# Designing a minibinder for a DUF4116 protein

The target is a DUF4116 domain-containing protein from Streptobacillus moniliformis.

Target sequence: MENIKITDKNKAMELLTKGFNNEVVLNGMPQVTDFSEELLADKEVAIALIKQYHHNYEFISEDLKKDKEIGRIYLDIEPRDFQNLHPELRDDFELSKMAVDKWIINLSFVSDRLKDNDEFMRPIIEKDDFRLRYASKRLQEQISKEKEENIGWNVKKDKQQELER

Starting binder: MTELEKAFIEIQNVIARKVLDGEPLDPKDILKDIKKKFPNVDSRRLDQIIHLVVRVGKKIGFTEEQVDSNKVEIFIAEELQ

A model of the two together, with the target as the first chain:
């Protein structure tokens, strides 16, 4: 069975942006597999596809999967699917911050570079110490040492006072 | 009516009731419930329809007459863009 793919950009955009009634949703809504590979690499078409259904992201070109605007649109629709975004988007400071602000569980899926980044991690940990567990080993050790130095100081003062009596 | 048509009507009615009653619209929870009622309909298709109806419901709302009559119709227009 031969499937005729949509290859004309003006036709693709017309189909993706026209209004839908119940009959069109059931019988005439274009599926992502109806579009040529060239159109799946076109940013305007890809954005329209993702606005229609964000899981269409799986089918767009690899270059567009790294596009920051596409990542933002994806997360505006469903922030709980951040883990499905390309690793380069999960390494982007602004996009990852947006994702974590929308749903804190996304913190486990940010890049290792961001988990080791003081500017990214310290504000999150200051709001909720529980989040220290997601930081890099270096940052966990540094913050723990900072806390221990404060405790050790107070213990030495109490012991010295006790001995002088 | 096909199972897909029945599922689409049920999706619209469920979401319209939630909008009218001020309940949260969680596509993942809605999909879980719809899949129980329509196990033979493709889950990706159900999820796609649910996301479309949720987005329309958040933007334009529904009337009590639409919900009470079980005749919810959705016109998905340029405001999704």
């Amino acid at each position: 069975m031969e499937n005729i793919k949509i290859t004309d950009k003006n036709k693709a955009m017309e189909l993706l942006t026209k209004g839908f009634n119940n009959e069109v949703v059931l019988n005439g809504m274009p599926q992502v597999t109806d579009f040529s590979e060239e159109l799946l690499a076109d940013k305007e078409v890809a954005i329209a596809l993702i606005k229609q259904y964000h899981h269409n992201y799986e089918f767009i070109s690899e270059d567009l999967k790294k596009d920051k605007e596409i990542g933002r649109i994806y997360l505006d629709i469903e922030p709980r699917d951040f883990q499905n975004l390309h690793p380069e988007l999960r390494d982007d400071f602004e996009l990852s911050k947006m994702a974590v602000d929308k749903w804190i569980i996304n913190l486990s899926f940010v890049s290792d570079r961001l988990k080791d980044n003081d500017e990214f991690m310290r504000p999150i940990i200051e709001k909720d110490d529980f989040r220290l567990r997601y930081a890099s080993k270096r940052l966990q050790e540094q913050i723990s040492k900072e806390k221990e130095e404060n405790i050790g100081w107070n213990v030495k003062k109490d012991k010295q006072q006790e001995l002088e009596r | 009516m096909t199972e897909l048509e029945k599922a689409f009507i049920e999706i619209q009615n469920v979401i319209a009731r939630k909008v009218l009653d001020g309940e949260p619209l969680d596509p993942k929870d809605i999909l879980k419930d719809i899949k129980k009622k329509f196990p033979n309909v493709d889950s990706r298709r159900l999820d796609q329809i649910i996301h479309l109806v949720v987005r329309v419901g958040k933007k334009i709302g529904f009337t009590e007459e639409q919900v009470d009559s079980n005749k919810v119709e959705i016109f998905i227009a340029e405001e999704l863009q």

Every structure and effect here is predicted, and none is measured.

## Helices 3 and 4

Problem: Could I74Y/F75L/I76M, in helix 4, cost the binder some of its grip?

Solution: No, the predicted grip stays about the same. Met76 packs against the target's Lys18 and Phe20, while Leu75 loses Phe75's contact with target Asn21 and Tyr74 remains peripheral. Gain and loss may cancel. The starting binder remains the parent sequence, the best design so far.

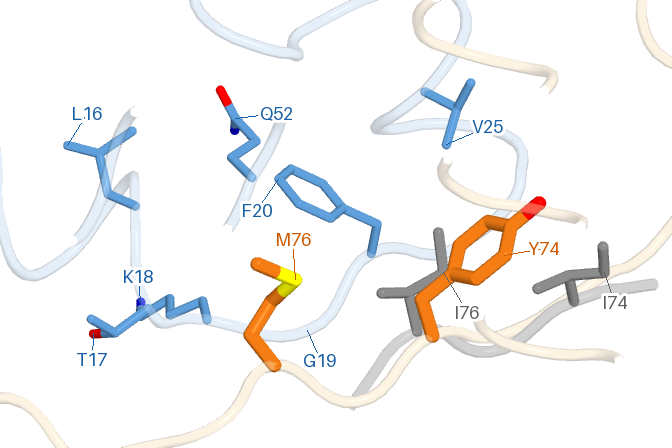
I76M/I74Y near target Lys18 and Phe20, with the old binder laid onto the new pose (old side chains gray, new orange, target blue). These views use one predicted model apiece and draw its polar contacts as dashes; a bond that most other predictions lack is treated as absent in the text.

Problem: Does R44F/R45F/I76L help, hurt or do neither?

Solution: It hurts predicted binding badly, leaving no reliable pose. In helix 3, Arg44 lay against the target's Tyr53 and hydrogen-bonded to its Asn56, while Arg45 bonded to the backbone of target Val25. Phenylalanine side chains can make neither bond, a likelier cause than replacing the marginal Ile76.

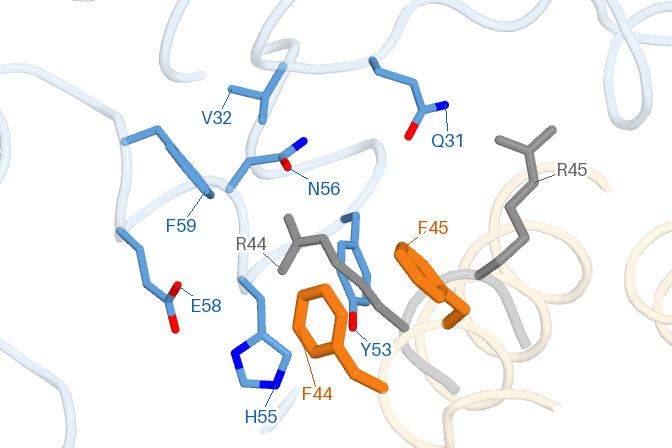
R44F/R45F laid onto the earlier pose, near target Gln31, Tyr53 and Asn56.

Problem: Would you expect K58R/E78K to help the binder engage?

Solution: Yes, it is predicted to help. Lys78 in helix 4 rests on the target's Thr17, which Glu78 only grazed, perhaps thanks to lysine's longer hydrocarbon stem. Position 58 makes no lasting contact either way, but neither change is tested alone. This mutant becomes the parent sequence.

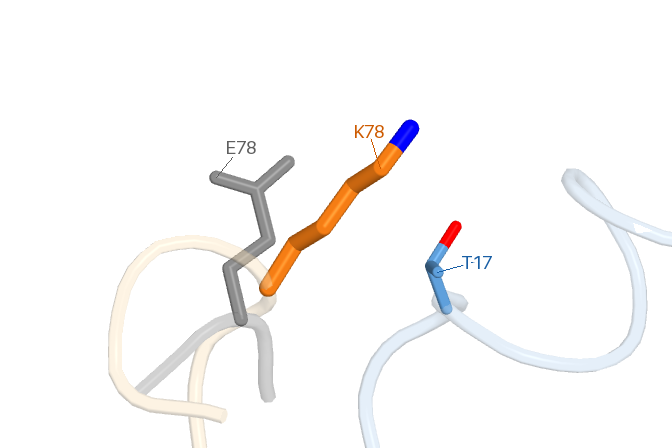
E78K beside target Thr17.

Problem: Could R45F/V72E/E73K loosen the grip?

Solution: Yes, the modelled grip loosens. Phe45 packs on the target's Gln31 but gives up the backbone bond to its Val25. Positions 72 and 73 lose touch with target Asn22. New contacts elsewhere apparently fail to compensate, and the parent sequence stands.

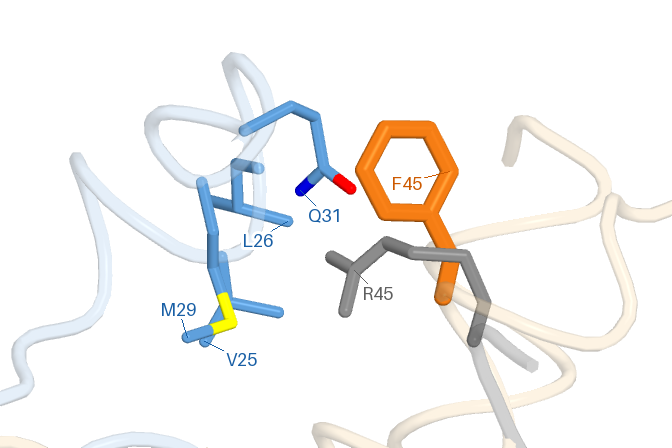
R45F among target Val25, Met29 and Gln31.

## Helix 1 and the neighboring helices

Problem: How would you rate E5M/G57I/F75L?

Solution: It helps, by prediction. The pose shifts, and position 5 in helix 1 moves from the target's Leu26 to its Asn22. Binder Phe8 finds target Phe20, and binder Arg45 now holds target Met29, although binder Asp26 loses its salt bridge to target Arg80.

Ile57 and Leu75 make no stable contact. Better hydrophobic packing may explain the gain, and all three changes enter the parent sequence.

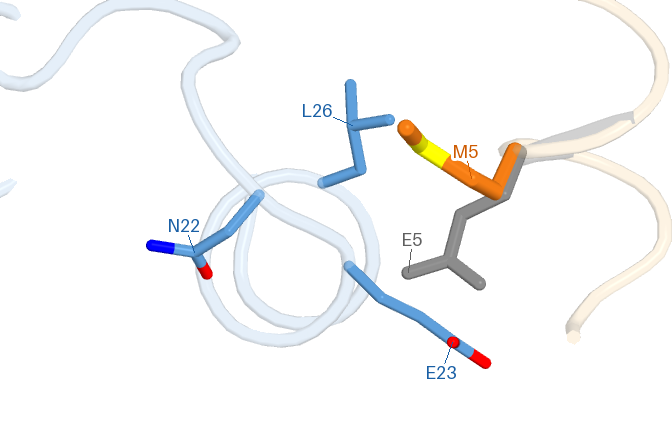
E5M near target Asn22, Glu23 and Leu26, with the old binder laid onto the new pose.

Problem: Should D47Q/I76V/A77P improve engagement?

Solution: No, it should hinder it severely, and no trustworthy pose emerges. Asp47 hydrogen-bonded to the target's Tyr53, and Ile76 packed on its Phe20. Glutamine removes the charge, valine shortens the side chain, and proline may disrupt helix 4. Any could contribute.

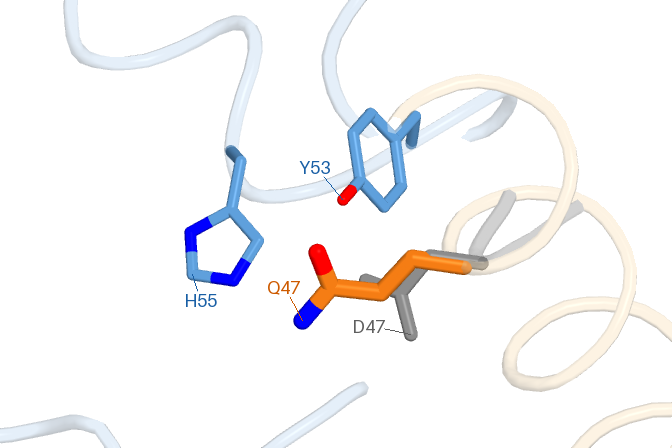
D47Q laid onto the earlier pose, beside target Tyr53 and His55.

Problem: Might L4A/R45K/E73F weaken the binder's hold?

Solution: Yes, the computed hold weakens drastically, with no convincing pose. Leu4 covered the target's Leu26, Arg45 bonded to the backbone of its Met29 and Pro30, and Glu73 touched its Asn21. Alanine offers little packing, and lysine, though positive, may not bridge two backbone groups as arginine can.

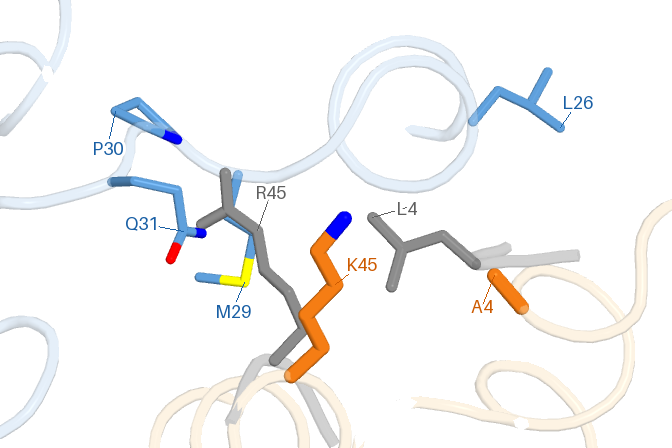
R45K/L4A with target Leu26, Met29 and Pro30.

Problem: Is L4F/F8W/L80T helpful, harmful or neutral?

Solution: It is predicted to be very harmful. In a shifted pose, Phe4 leaves the target's Leu26 for Val25, and Trp8 leaves its Phe20 for Asn22 and Val25. Thr80 loses Leu80's packing on target Gly19, Lys51 and Gln52. The larger rings may crowd helix 1, and salt bridges to target Arg80 and Asp81 bring no rescue.

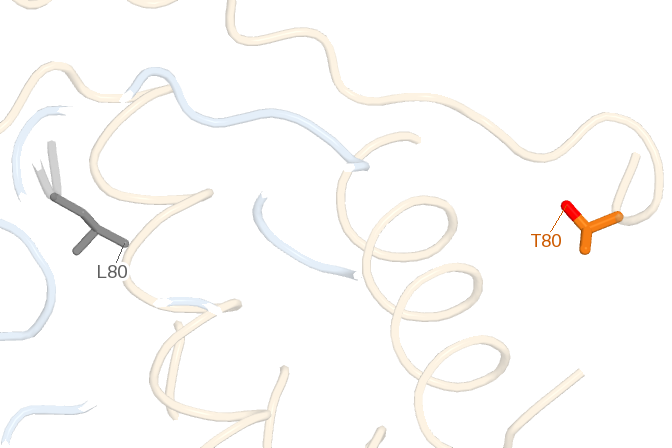
L80T, with the old binder laid onto the new pose and no target residue close enough to draw.

Problem: Would you expect M1R/F8D/Q48Y to aid engagement?

Solution: No, it should hinder it greatly, and the model settles on no pose. Met1 had no firm contact, but Phe8 packed on the target's Phe20, an unwelcoming neighbor for charged aspartate. Gln48 bonded to target Gln52 and lay against Tyr53, where bulky tyrosine may not fit.

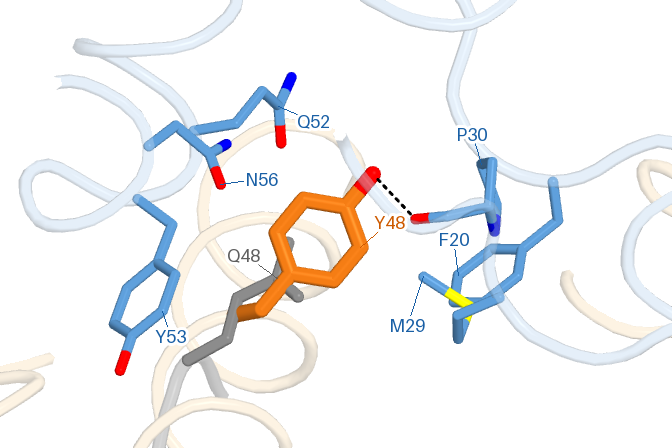
Q48Y among target Met29, Gln52 and Tyr53.

## The rim of the interface

Problem: Could Q12K/N40D/E73D cost the binder some grip?

Solution: No, the predicted grip tightens greatly. None of the new side chains holds the target, and Asp73 even drops Glu73's contact with target Asn21. Binder Thr2 gains a hydrogen bond to target Glu23, but the contacts hardly explain so large a gain. All three changes join the parent sequence.

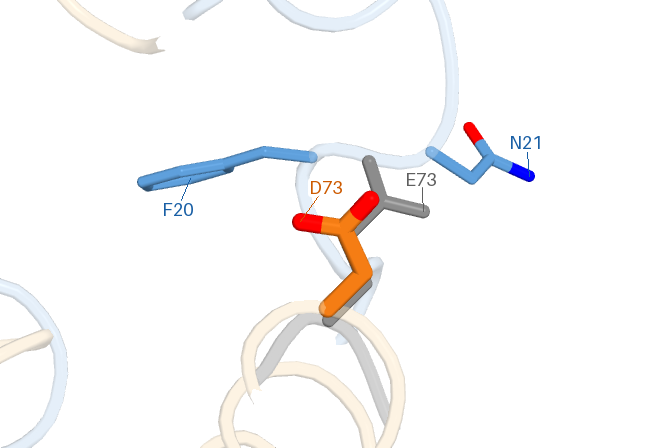
E73D near target Phe20 and Asn21.

## Position 44 and the N-terminal end

Problem: What is your rating for L4T/R44M/Q48E?

Solution: It hurts heavily in the prediction, which yields no dependable pose. Threonine offers the target's Leu26 less hydrophobic surface than Leu4 did. Methionine lacks Arg44's donors for target Asn56, and glutamate puts a charge where Gln48 bonded to target Gln52. Their shares cannot be separated.

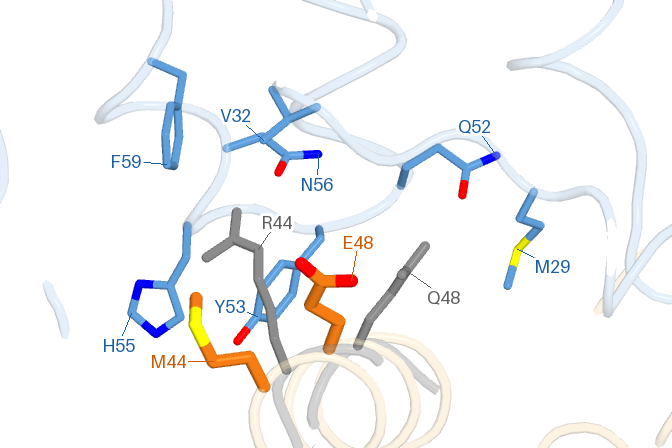
R44M/Q48E laid onto the earlier pose, near target Gln52, Tyr53 and Asn56.

Problem: Should T2N/R44N help the binder engage?

Solution: No, it should hinder engagement. Asn2, in the N-terminal loop, keeps Thr2's bond to the target's Asn27 and the backbone bond with its Glu23, but loses the other bond to Glu23. Asn44 loses target Asn56 and only brushes Tyr53, probably because it is too short.

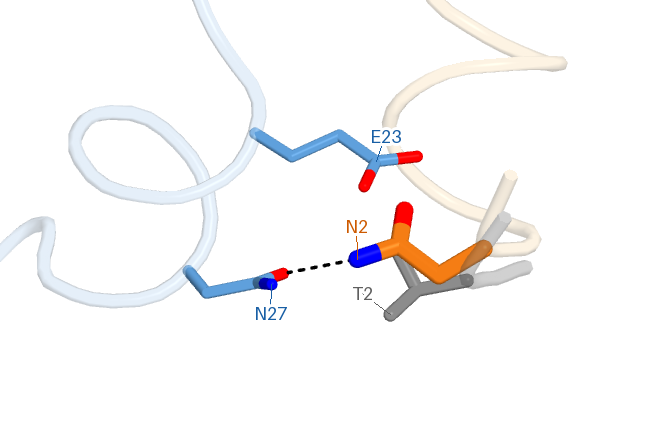
T2N beside target Glu23 and Asn27.

Problem: Could R44Q/I76V loosen the binder's hold?

Solution: Yes, the modelled hold loosens sharply. Val76 still packs on the target's Phe20, whereas Gln44 scarcely reaches its Tyr53 and makes no bond to Asn56. Suspicion falls on position 44, where a polar tip alone seems insufficient.

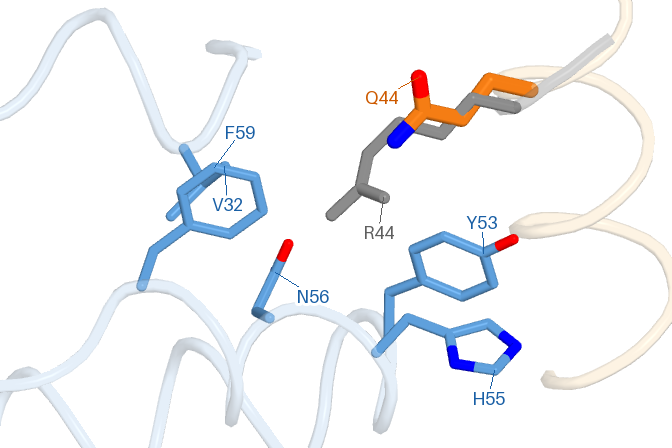
R44Q near target Tyr53 and Asn56.

Problem: Does R44L/R45E help, hurt or leave things unchanged?

Solution: It hurts predicted binding severely. Leu44 retains packing on the target's Tyr53 without the Asn56 bond, and Glu45 keeps its Met29 but loses Pro30. The pose shifts, and binder Thr2 loses its hydrogen bonds. Packing apparently cannot replace what the arginines provide.

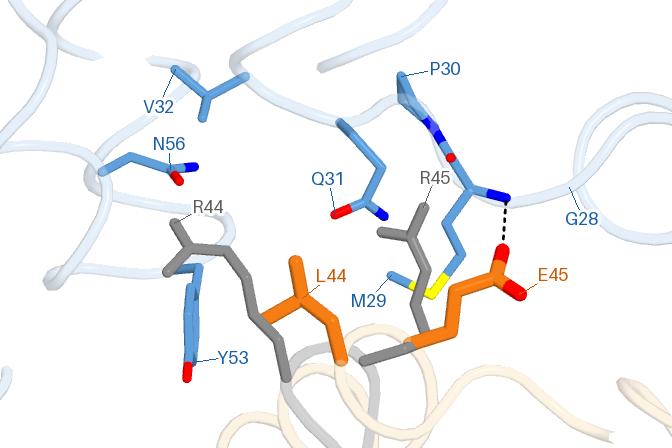
R44L/R45E with target Met29, Pro30, Tyr53 and Asn56.

Problem: Would you expect M5E/L20F/R44H to improve engagement?

Solution: No, it should be much poorer, and no credible pose is found. Met5 has come to rest on the target's Glu23 and Leu26, where glutamate could meet a like charge. Histidine lacks Arg44's reach toward target Asn56. Binder Leu20 had no regular target contact, so its role is unclear.

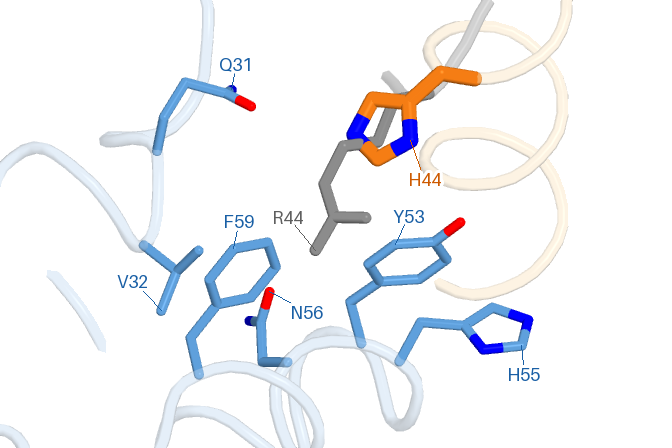
R44H near target Tyr53, His55 and Asn56.

## The patch around target Phe20

Problem: Might F8L/E79M/L80F cost the binder its grip?

Solution: Yes, the computed grip is far looser. Leu8 keeps the target's Leu26 but trades Phe20 for Asn22. Phe80 keeps target Phe20 but exchanges Thr17 and Gln52 for Asn21 and Val25, while Met79 loses a faint contact with target Lys51. The pose shifts and binder Thr2 again loses its bonds, suggesting that shape matters as well as hydrophobicity.

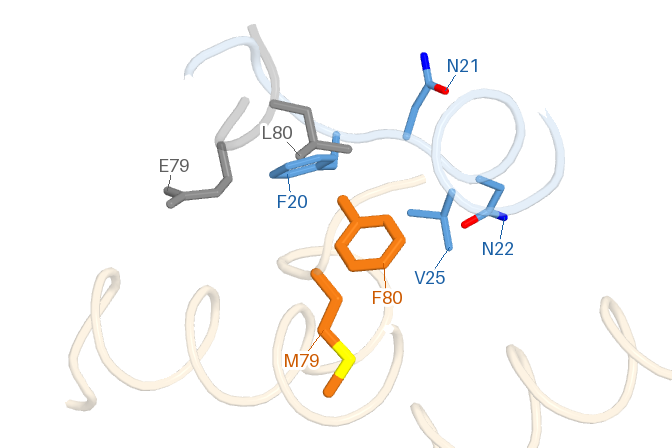
L80F/E79M near target Phe20, Asn21 and Val25, with the old binder laid onto the new pose.

## The whole interface

The best design carries E5M/Q12K/N40D/G57I/K58R/E73D/F75L/E78K. It has a confidently modelled interface and is predicted to bind far better than the starting binder.

Final binder: MTELMKAFIEIKNVIARKVLDGEPLDPKDILKDIKKKFPDVDSRRLDQIIHLVVRVIRKIGFTEEQVDSNKVDILIAKELQ

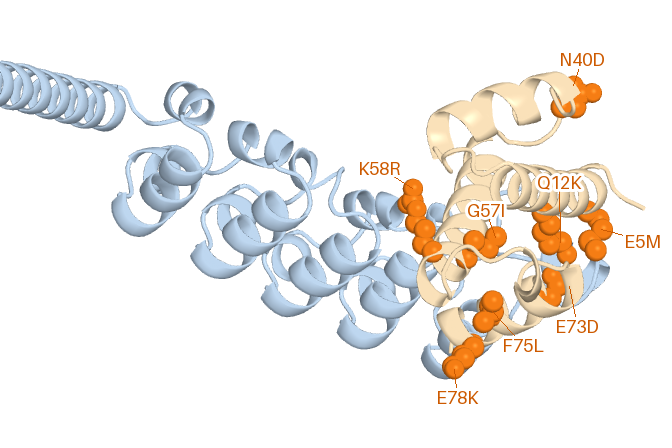
The final complex, with the target pale blue, the binder pale orange and changed side chains as orange spheres.

The predictions favor well-fitted hydrophobic side chains over the target's Phe20 and Leu26. Binder Phe8 spans both, with Leu4 and Met5 on Leu26, and Leu52, Ile76 and Leu80 on Phe20. At the edge, the binder's small, polar Thr2 bonds to target Glu23 and Asn27.

Along helix 3, they favor hydrogen-bonding side chains of the proper reach. Binder Arg44, Asp47 and Gln48 surround target Tyr53 and bond to its Asn56, Tyr53 and Gln52, respectively. Binder Arg45 and Arg55 hold the target backbone at Met29 and Pro30 and at Lys51, while binder His51 packs on target His54.

They disfavor replacing Arg44 or Arg45, putting acids at positions 5 or 8, and resizing positions 4, 8 or 80, although each of these was tried only alongside other changes. Salt bridges to the target's Arg80 and Asp81 appear dispensable.